The target is an MPN domain-containing protein from an Acidobacteriota bacterium.

Target sequence: MLPRYGARPVEQFGTVLLDTKHRVLKTAILSVGTRDASLVHPREAFREAAGGGAAAVVLFHNHHSGDSTPSAEDLMLTARLVEAGRVMGIDVVDHLVLADARYCSFKEMGRL

Starting nanobody, numbered sequentially along the chain: EVQLVESGGGLVQAGGSLRLSCVASGIDLENRILAWYRQPPGNERDWVATIMGDVTFYADSVKGRFTVSRDNAKNTLYLQMNSLEPEDTATYYCWDYQNNIWGQGTLVTVSS

Here is the predicted structure of the unmutated complex.
Amino acid sequence: MLPRYGARPVEQFGTVLLDTKHRVLKTAILSVGTRDASLVHPREAFREAAGGGAAAVVLFHNHHSGDSTPSAEDLMLTARLVEAGRVMGIDVVDHLVLADARYCSFKEMGRL
Amino acid sequence: EVQLVESGGGLVQAGGSLRLSCVASGIDLENRILAWYRQPPGNERDWVATIMGDVTFYADSVKGRFTVSRDNAKNTLYLQMNSLEPEDTATYYCWDYQNNIWGQGTLVTVSS
Repeated sequence: MLPRYGARPVEQFGTVLLDTKHRVLKTAILSVGTRDASLVHPREAFREAAGGGAAAVVLFHNHHSGDSTPSAEDLMLTARLVEAGRVMGIDVVDHLVLADARYCSFKEMGRL
Repeated sequence: EVQLVESGGGLVQAGGSLRLSCVASGIDLENRILAWYRQPPGNERDWVATIMGDVTFYADSVKGRFTVSRDNAKNTLYLQMNSLEPEDTATYYCWDYQNNIWGQGTLVTVSS
């Protein structure tokens, strides 16, 4: 038997759907497996928010390393999703990168 | 005023279990993005688990052993810790993302 469950950790990307007062309505997850989260298309990212009447979203994903520092790909994806959200009228208020060592917020870093 | 108060820490032997509680006042936890962090002695604060709506995420080092949950009726966030290891020794903090409020922490010591 393998010393762990025999599968690599799965990177997950998702959105936390918020109302106009930024209270959590729902969380929607996109499983990207071992793929780079930068491959997430805006239509996938906003599917639940657009259908559910969300006023805003917080983006999130986890890193498998202990480093929560946003990658260049994370920055590019965030910029694309912010622009898509602006067009759709659904604000992207933050992007949270979760990792073993720390939690990182694009908003706190001044990148949102 | 929003306050978060952790409890349930203590001394436990390796392989044992503890359940930590984080009682909130001034907010309802139901609509929040909430997390547990821990600070091992002499080290930086590490992310442990996050609950966003009904979705949970875990650091690789605790996955399968720890479970985060929320009891909305008691306005309390929980961290169930099983199969504890000495490396889990730390002060554990709960955190409310929306208000950026931390609890004061509860110490967990795991002896070999």

Every structure and effect here is predicted, and none comes from a binding measurement.

Does swapping W to Y at position 95, along with N to A at position 100, improve predicted binding? No, it makes it much worse. In the starting design, our reference, the binder's CDR3 rests W95 against target Y103, while its N100 only grazes target E108. The variant cannot be placed reliably on the target. A smaller ring may cover Y103 less well, but either swap could be responsible.

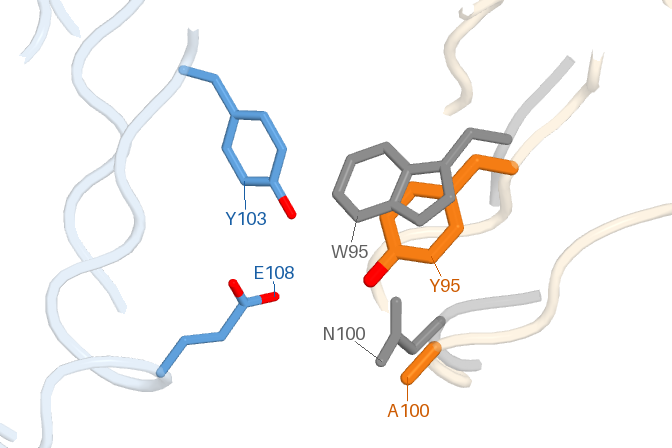
W to Y at 95 and N to A at 100 near target Y103 and E108, with old side chains gray, new ones orange and target residues blue. The close-ups each come from a single predicted structure, whose polar contacts are dashed; the discussion ignores those that don't recur across predictions.

What is the predicted effect of V to I at position 55 with Y to G at position 97? Strongly negative. The binder's V55, in CDR2, lies against target T27 and I29. Its Y97, in CDR3, hydrogen-bonds to target D94 and presses on D94 and L96. No dependable binding arrangement emerges for the variant. Glycine removes both ring and hydroxyl, making it the likelier culprit.

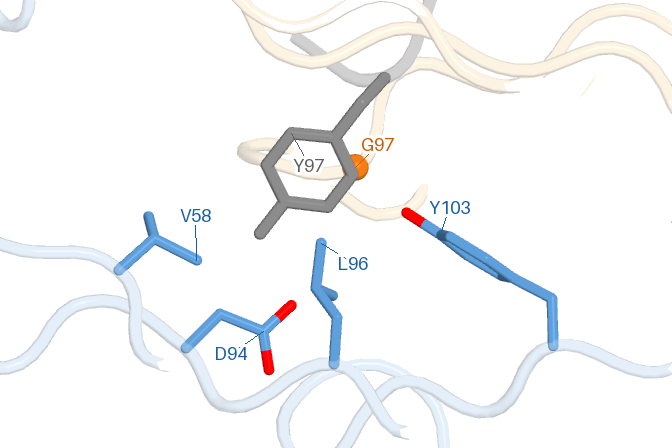
Y to G at 97, with target V58, D94, L96 and Y103.

Can F to W at position 57 be regarded as beneficial? No, it is predicted to be detrimental. The binder's F57, in CDR2, nestles among target Q12, I29, F60 and L98. With tryptophan, the binder's placement becomes uncertain, perhaps because this largely hydrophobic patch has no room for a double ring.

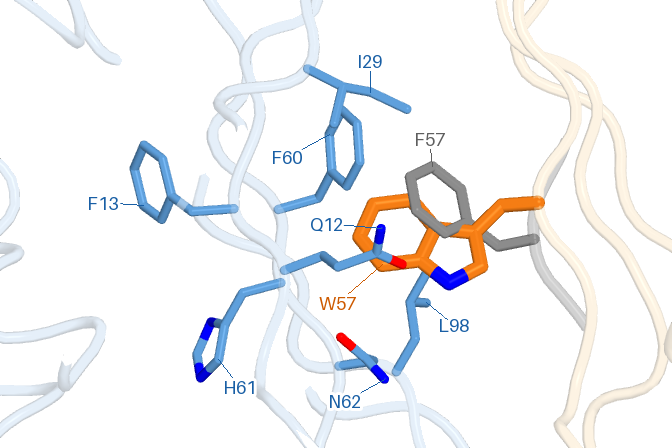
F to W at 57, with target residues including Q12, I29, F60 and L98.

How would you describe the impact of V to A at position 55 with Y to E at position 97? Very negative, by prediction, and the docking is again unreliable. Alanine offers less surface to target T27 and I29. Glutamate puts a negative charge where tyrosine meets the acidic target D94. Both could plausibly hurt.

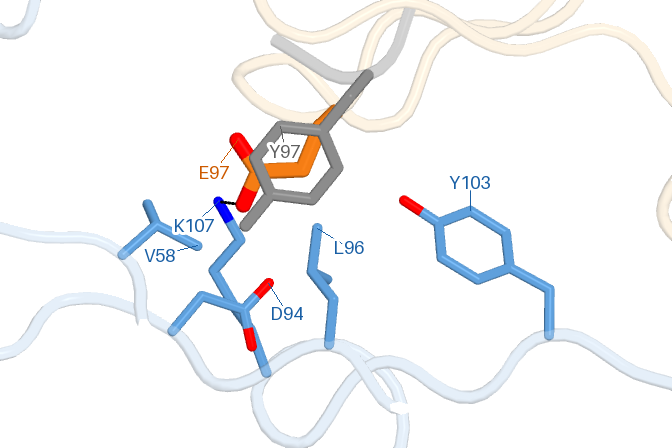
Y to E at 97, with target residues including D94 and L96.

Does V to L at position 55 render the binder less effective? No, it is predicted to be about equally effective. Leucine covers target T27 and I29 as valine does, and the binder's M52 picks up packing against T27. The site seems to accept a slightly larger aliphatic group without rewarding it. The reference keeps valine.

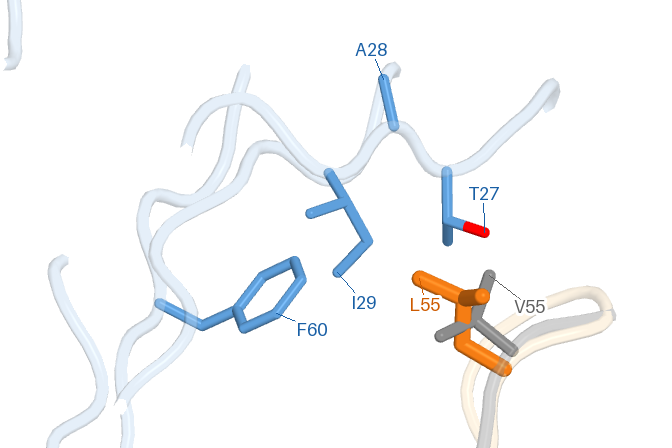
V to L at 55, with target T27, A28, I29 and F60.

How should we characterise D to E at position 28 with N to L at position 31? Favourable: predicted binding improves, and this variant becomes the reference. Both positions lie in CDR1. Neither acid at 28 holds a steady contact with the target. Leucine at 31, like asparagine, leans on target R23 and shares a backbone-to-backbone hydrogen bond with target V24. These unchanged contacts do not explain the gain or tell us which swap supplies it.

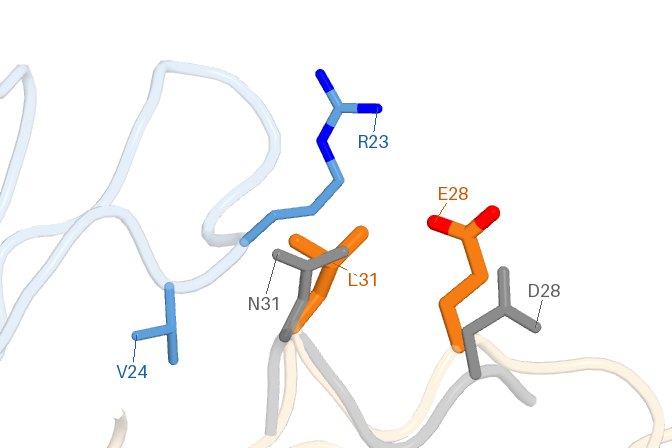
N to L at 31 and D to E at 28, with target R23 and V24.

Does L to Q at position 31 improve predicted binding? No, it is roughly neutral, and leucine stays. Glutamine keeps the contact with target R23 and the bond to V24. Because that bond uses main-chain atoms, polar and nonpolar side chains can both support it.

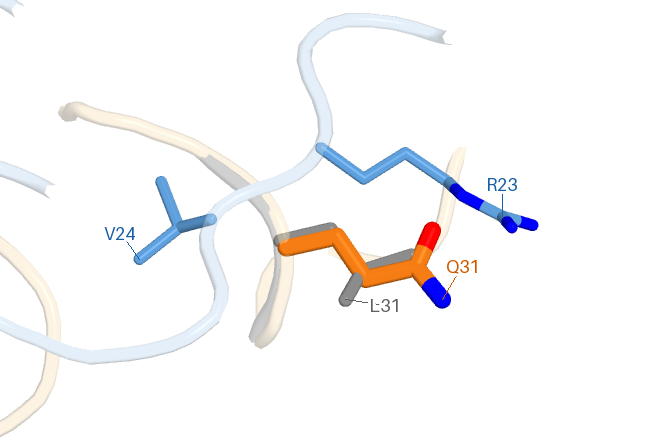
L to Q at 31, with target R23 and V24.

What do D to W at position 54 and F to D at position 57 do to predicted binding? They weaken it greatly, leaving no trustworthy placement. The binder's D54, in CDR2, has no lasting target contact in the reference, whereas its F57 now meets target Q12, F60, N62 and L98. Aspartate would be costly to bury beside F60 and L98, but this pair cannot separate that cost from the tryptophan's.

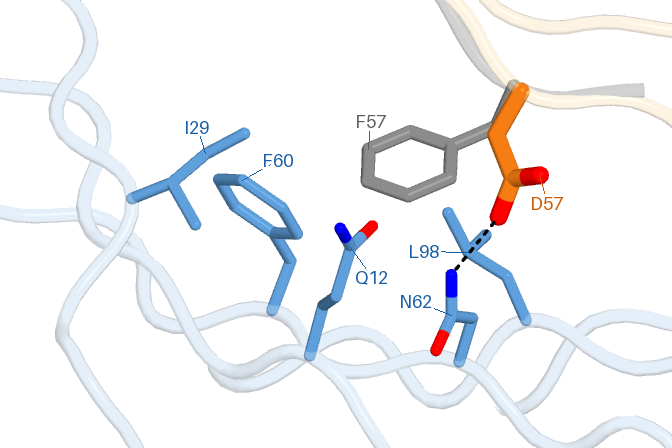
F to D at 57, with target Q12, I29, F60, N62 and L98.

Can R to Y at position 32 be regarded as beneficial? Yes, it is predicted to be, and the swap joins the reference. Arginine at this CDR1 position only brushes target V24, and tyrosine brushes both R23 and V24. Such light contacts explain little, though removing a positive charge near target R23 may ease repulsion.

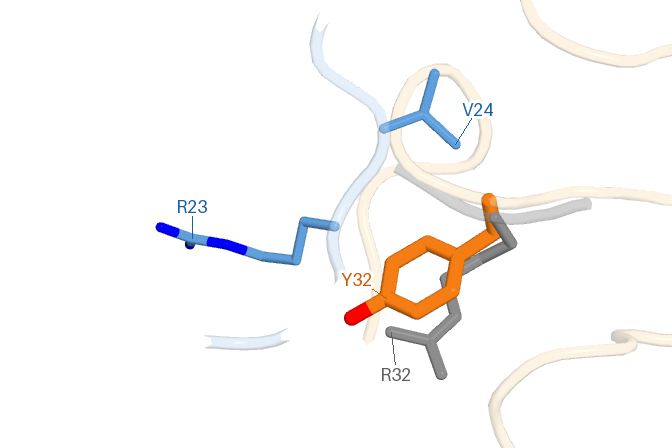
R to Y at 32, with target R23 and V24.

How would you describe the impact of D to W at position 54 alone? Sharply negative, in the prediction. Aspartate skims target T27 in the current reference, and tryptophan finds no steady partner. So small a contact change hardly accounts for the loss. Aspartate often stabilises tight turns, so the shape of CDR2 may be at stake. This swap could also explain the earlier loss when it accompanied aspartate at 57.

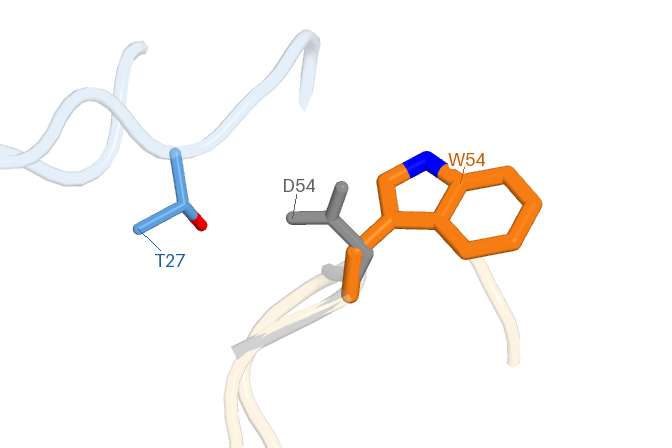
D to W at 54, with target T27.

Does Y to F at position 32 with Q to I at position 98 make the binder less effective? Yes, it is predicted to be far less effective. Phenylalanine keeps tyrosine's faint contacts with target R23 and V24. The binder's Q98, in CDR3, hydrogen-bonds to the backbone of target H22, which isoleucine's nonpolar side chain merely grazes. That lost bond is the natural suspect, although the missing hydroxyl at 32 may contribute.

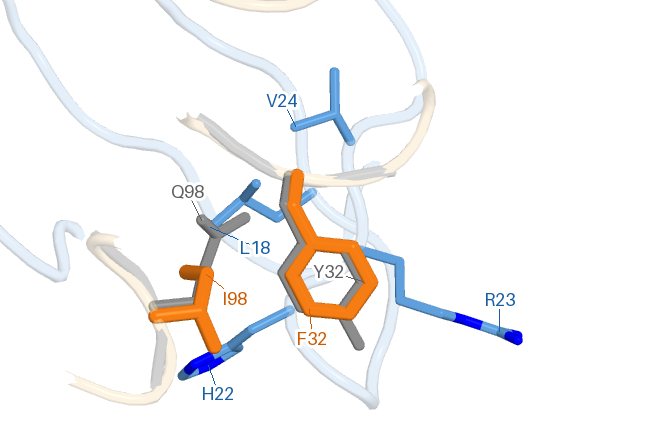
Q to I at 98 and Y to F at 32, with target L18, H22, R23 and V24.

How should we characterise Y to F at position 97? Unfavourable: predicted binding suffers. The ring still meets target D94 and L96 and adds V58, but the hydrogen bond to D94 is gone. Elsewhere, the binder's D46 gains a salt bridge to target R102, and its A59 and S61 engage target D100, while its W47 loses target A101. The additions do not compensate, suggesting that the tyrosine hydroxyl matters in its own right.

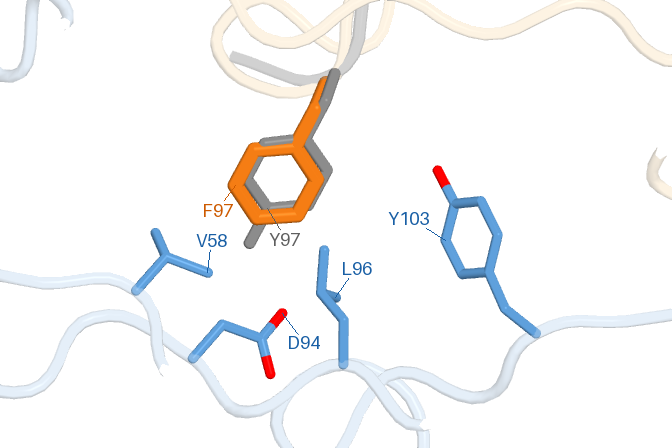
Y to F at 97, with target V58, D94, L96 and Y103.

Does F to M at position 57 improve predicted binding? No, it is about neutral, so phenylalanine remains. Methionine reaches the same target residues, F60, N62 and L98. Apparently an aromatic ring is optional here if a flexible hydrophobic chain can fill the space.

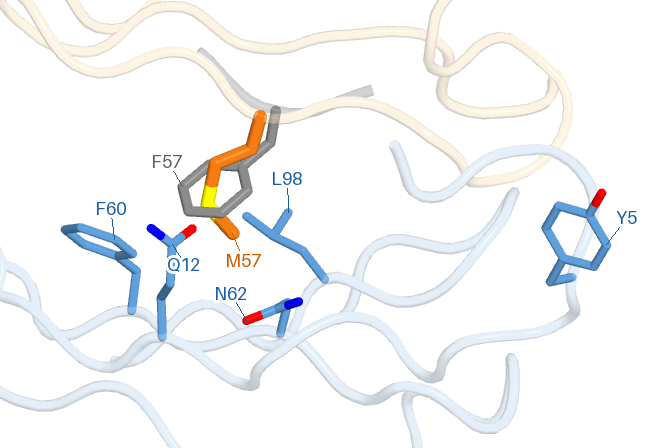
F to M at 57, with target residues including F60, N62 and L98.

What is the predicted effect of M to L at position 52 with V to I at position 55? Negative. Like methionine, leucine at 52 in CDR2 sits against target V16 and F60 and keeps a backbone hydrogen bond to T27. Isoleucine at 55 still covers target T27 and I29. The binder's F57 gains target Q12, while its W47 loses target Y103. The altered branching may shift the fit, but the contacts single out neither swap.

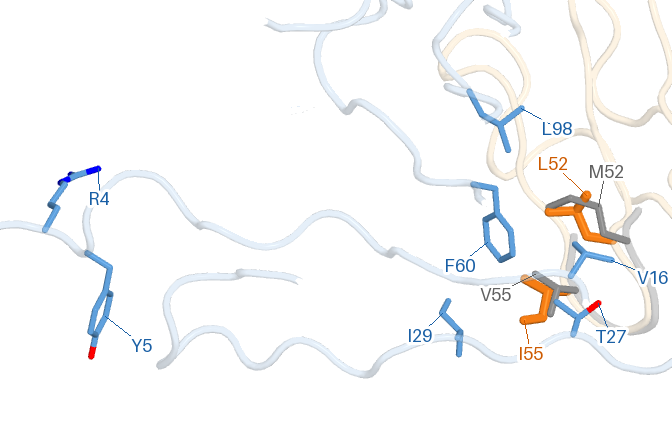
M to L at 52 and V to I at 55, with target residues including V16, T27, I29 and F60.

Can D to V at position 54 with Q to R at position 98 be regarded as beneficial? No, it is predicted to be highly detrimental, and the complex is too uncertain for us to read new contacts. Valine may disturb the CDR2 turn beside target T27. Arginine replaces the glutamine that bonds to target H22 and brings positive charge near target K21 and R23. Either could do the damage.

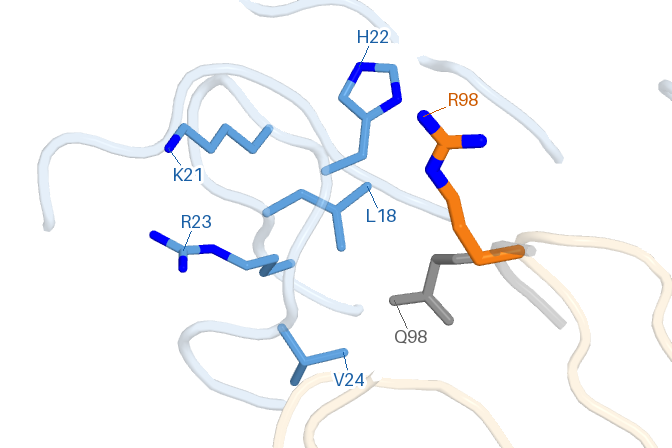
Q to R at 98, with target residues including K21, H22 and R23.

How would you describe the impact of D to S at position 54 with F to L at position 57? Negative, by prediction. Serine loses aspartate's slight touch on target T27. Leucine retains target F60 but gives up N62 and L98, both of which methionine reaches. Shorter reach is a plausible cause, though the change at 54 may share the blame.

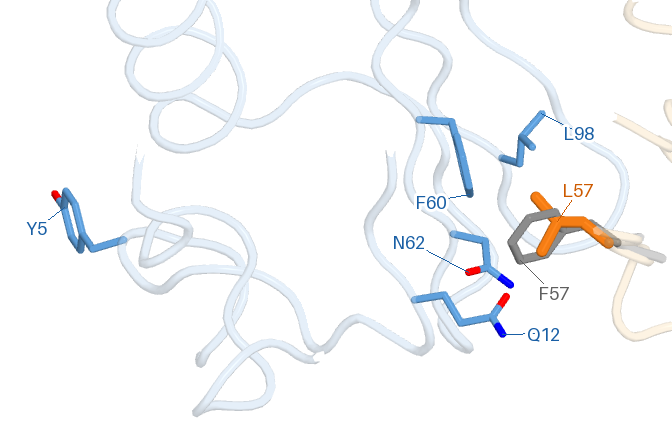
F to L at 57, with target residues including F60, N62 and L98.

The best design therefore carries D to E at position 28, N to L at position 31 and R to Y at position 32, all in CDR1. It is predicted to bind far better than the start, with moderate confidence in the modelled interface.

Final sequence: EVQLVESGGGLVQAGGSLRLSCVASGIELELYILAWYRQPPGNERDWVATIMGDVTFYADSVKGRFTVSRDNAKNTLYLQMNSLEPEDTATYYCWDYQNNIWGQGTLVTVSS

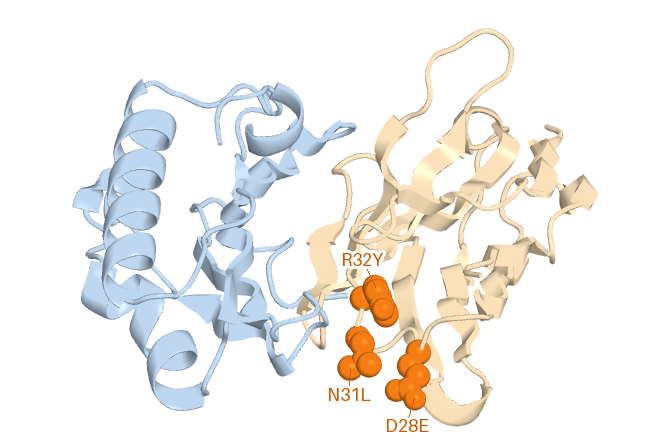
The final complex, with the target pale blue, the binder pale orange and side chains that differ from the start as orange spheres.

What does this target want from a binder? The predictions favour hydrophobic cover for its strands: binder I33 and M52 on V16, valine or leucine at 55 on T27 and I29, and phenylalanine or methionine at 57 on F60 and L98. The binder's aromatic Y37, W47 and W95 meet target Y103, with W47 also spanning target residues 98 and 100 to 102.

Among polar contacts, the predictions favour tyrosine at binder position 97 for target D94 and, less certainly, glutamine at 98 for the backbone of target H22. Beside target R23 and V24, they favour tyrosine over arginine at 32 and, with E28 present, accept leucine or glutamine at 31. They argue against tryptophan at 54 or 57 and against removing the hydroxyl at 97. Binder D54 is best kept despite its slight contact, since every variant that replaces it is predicted to bind worse.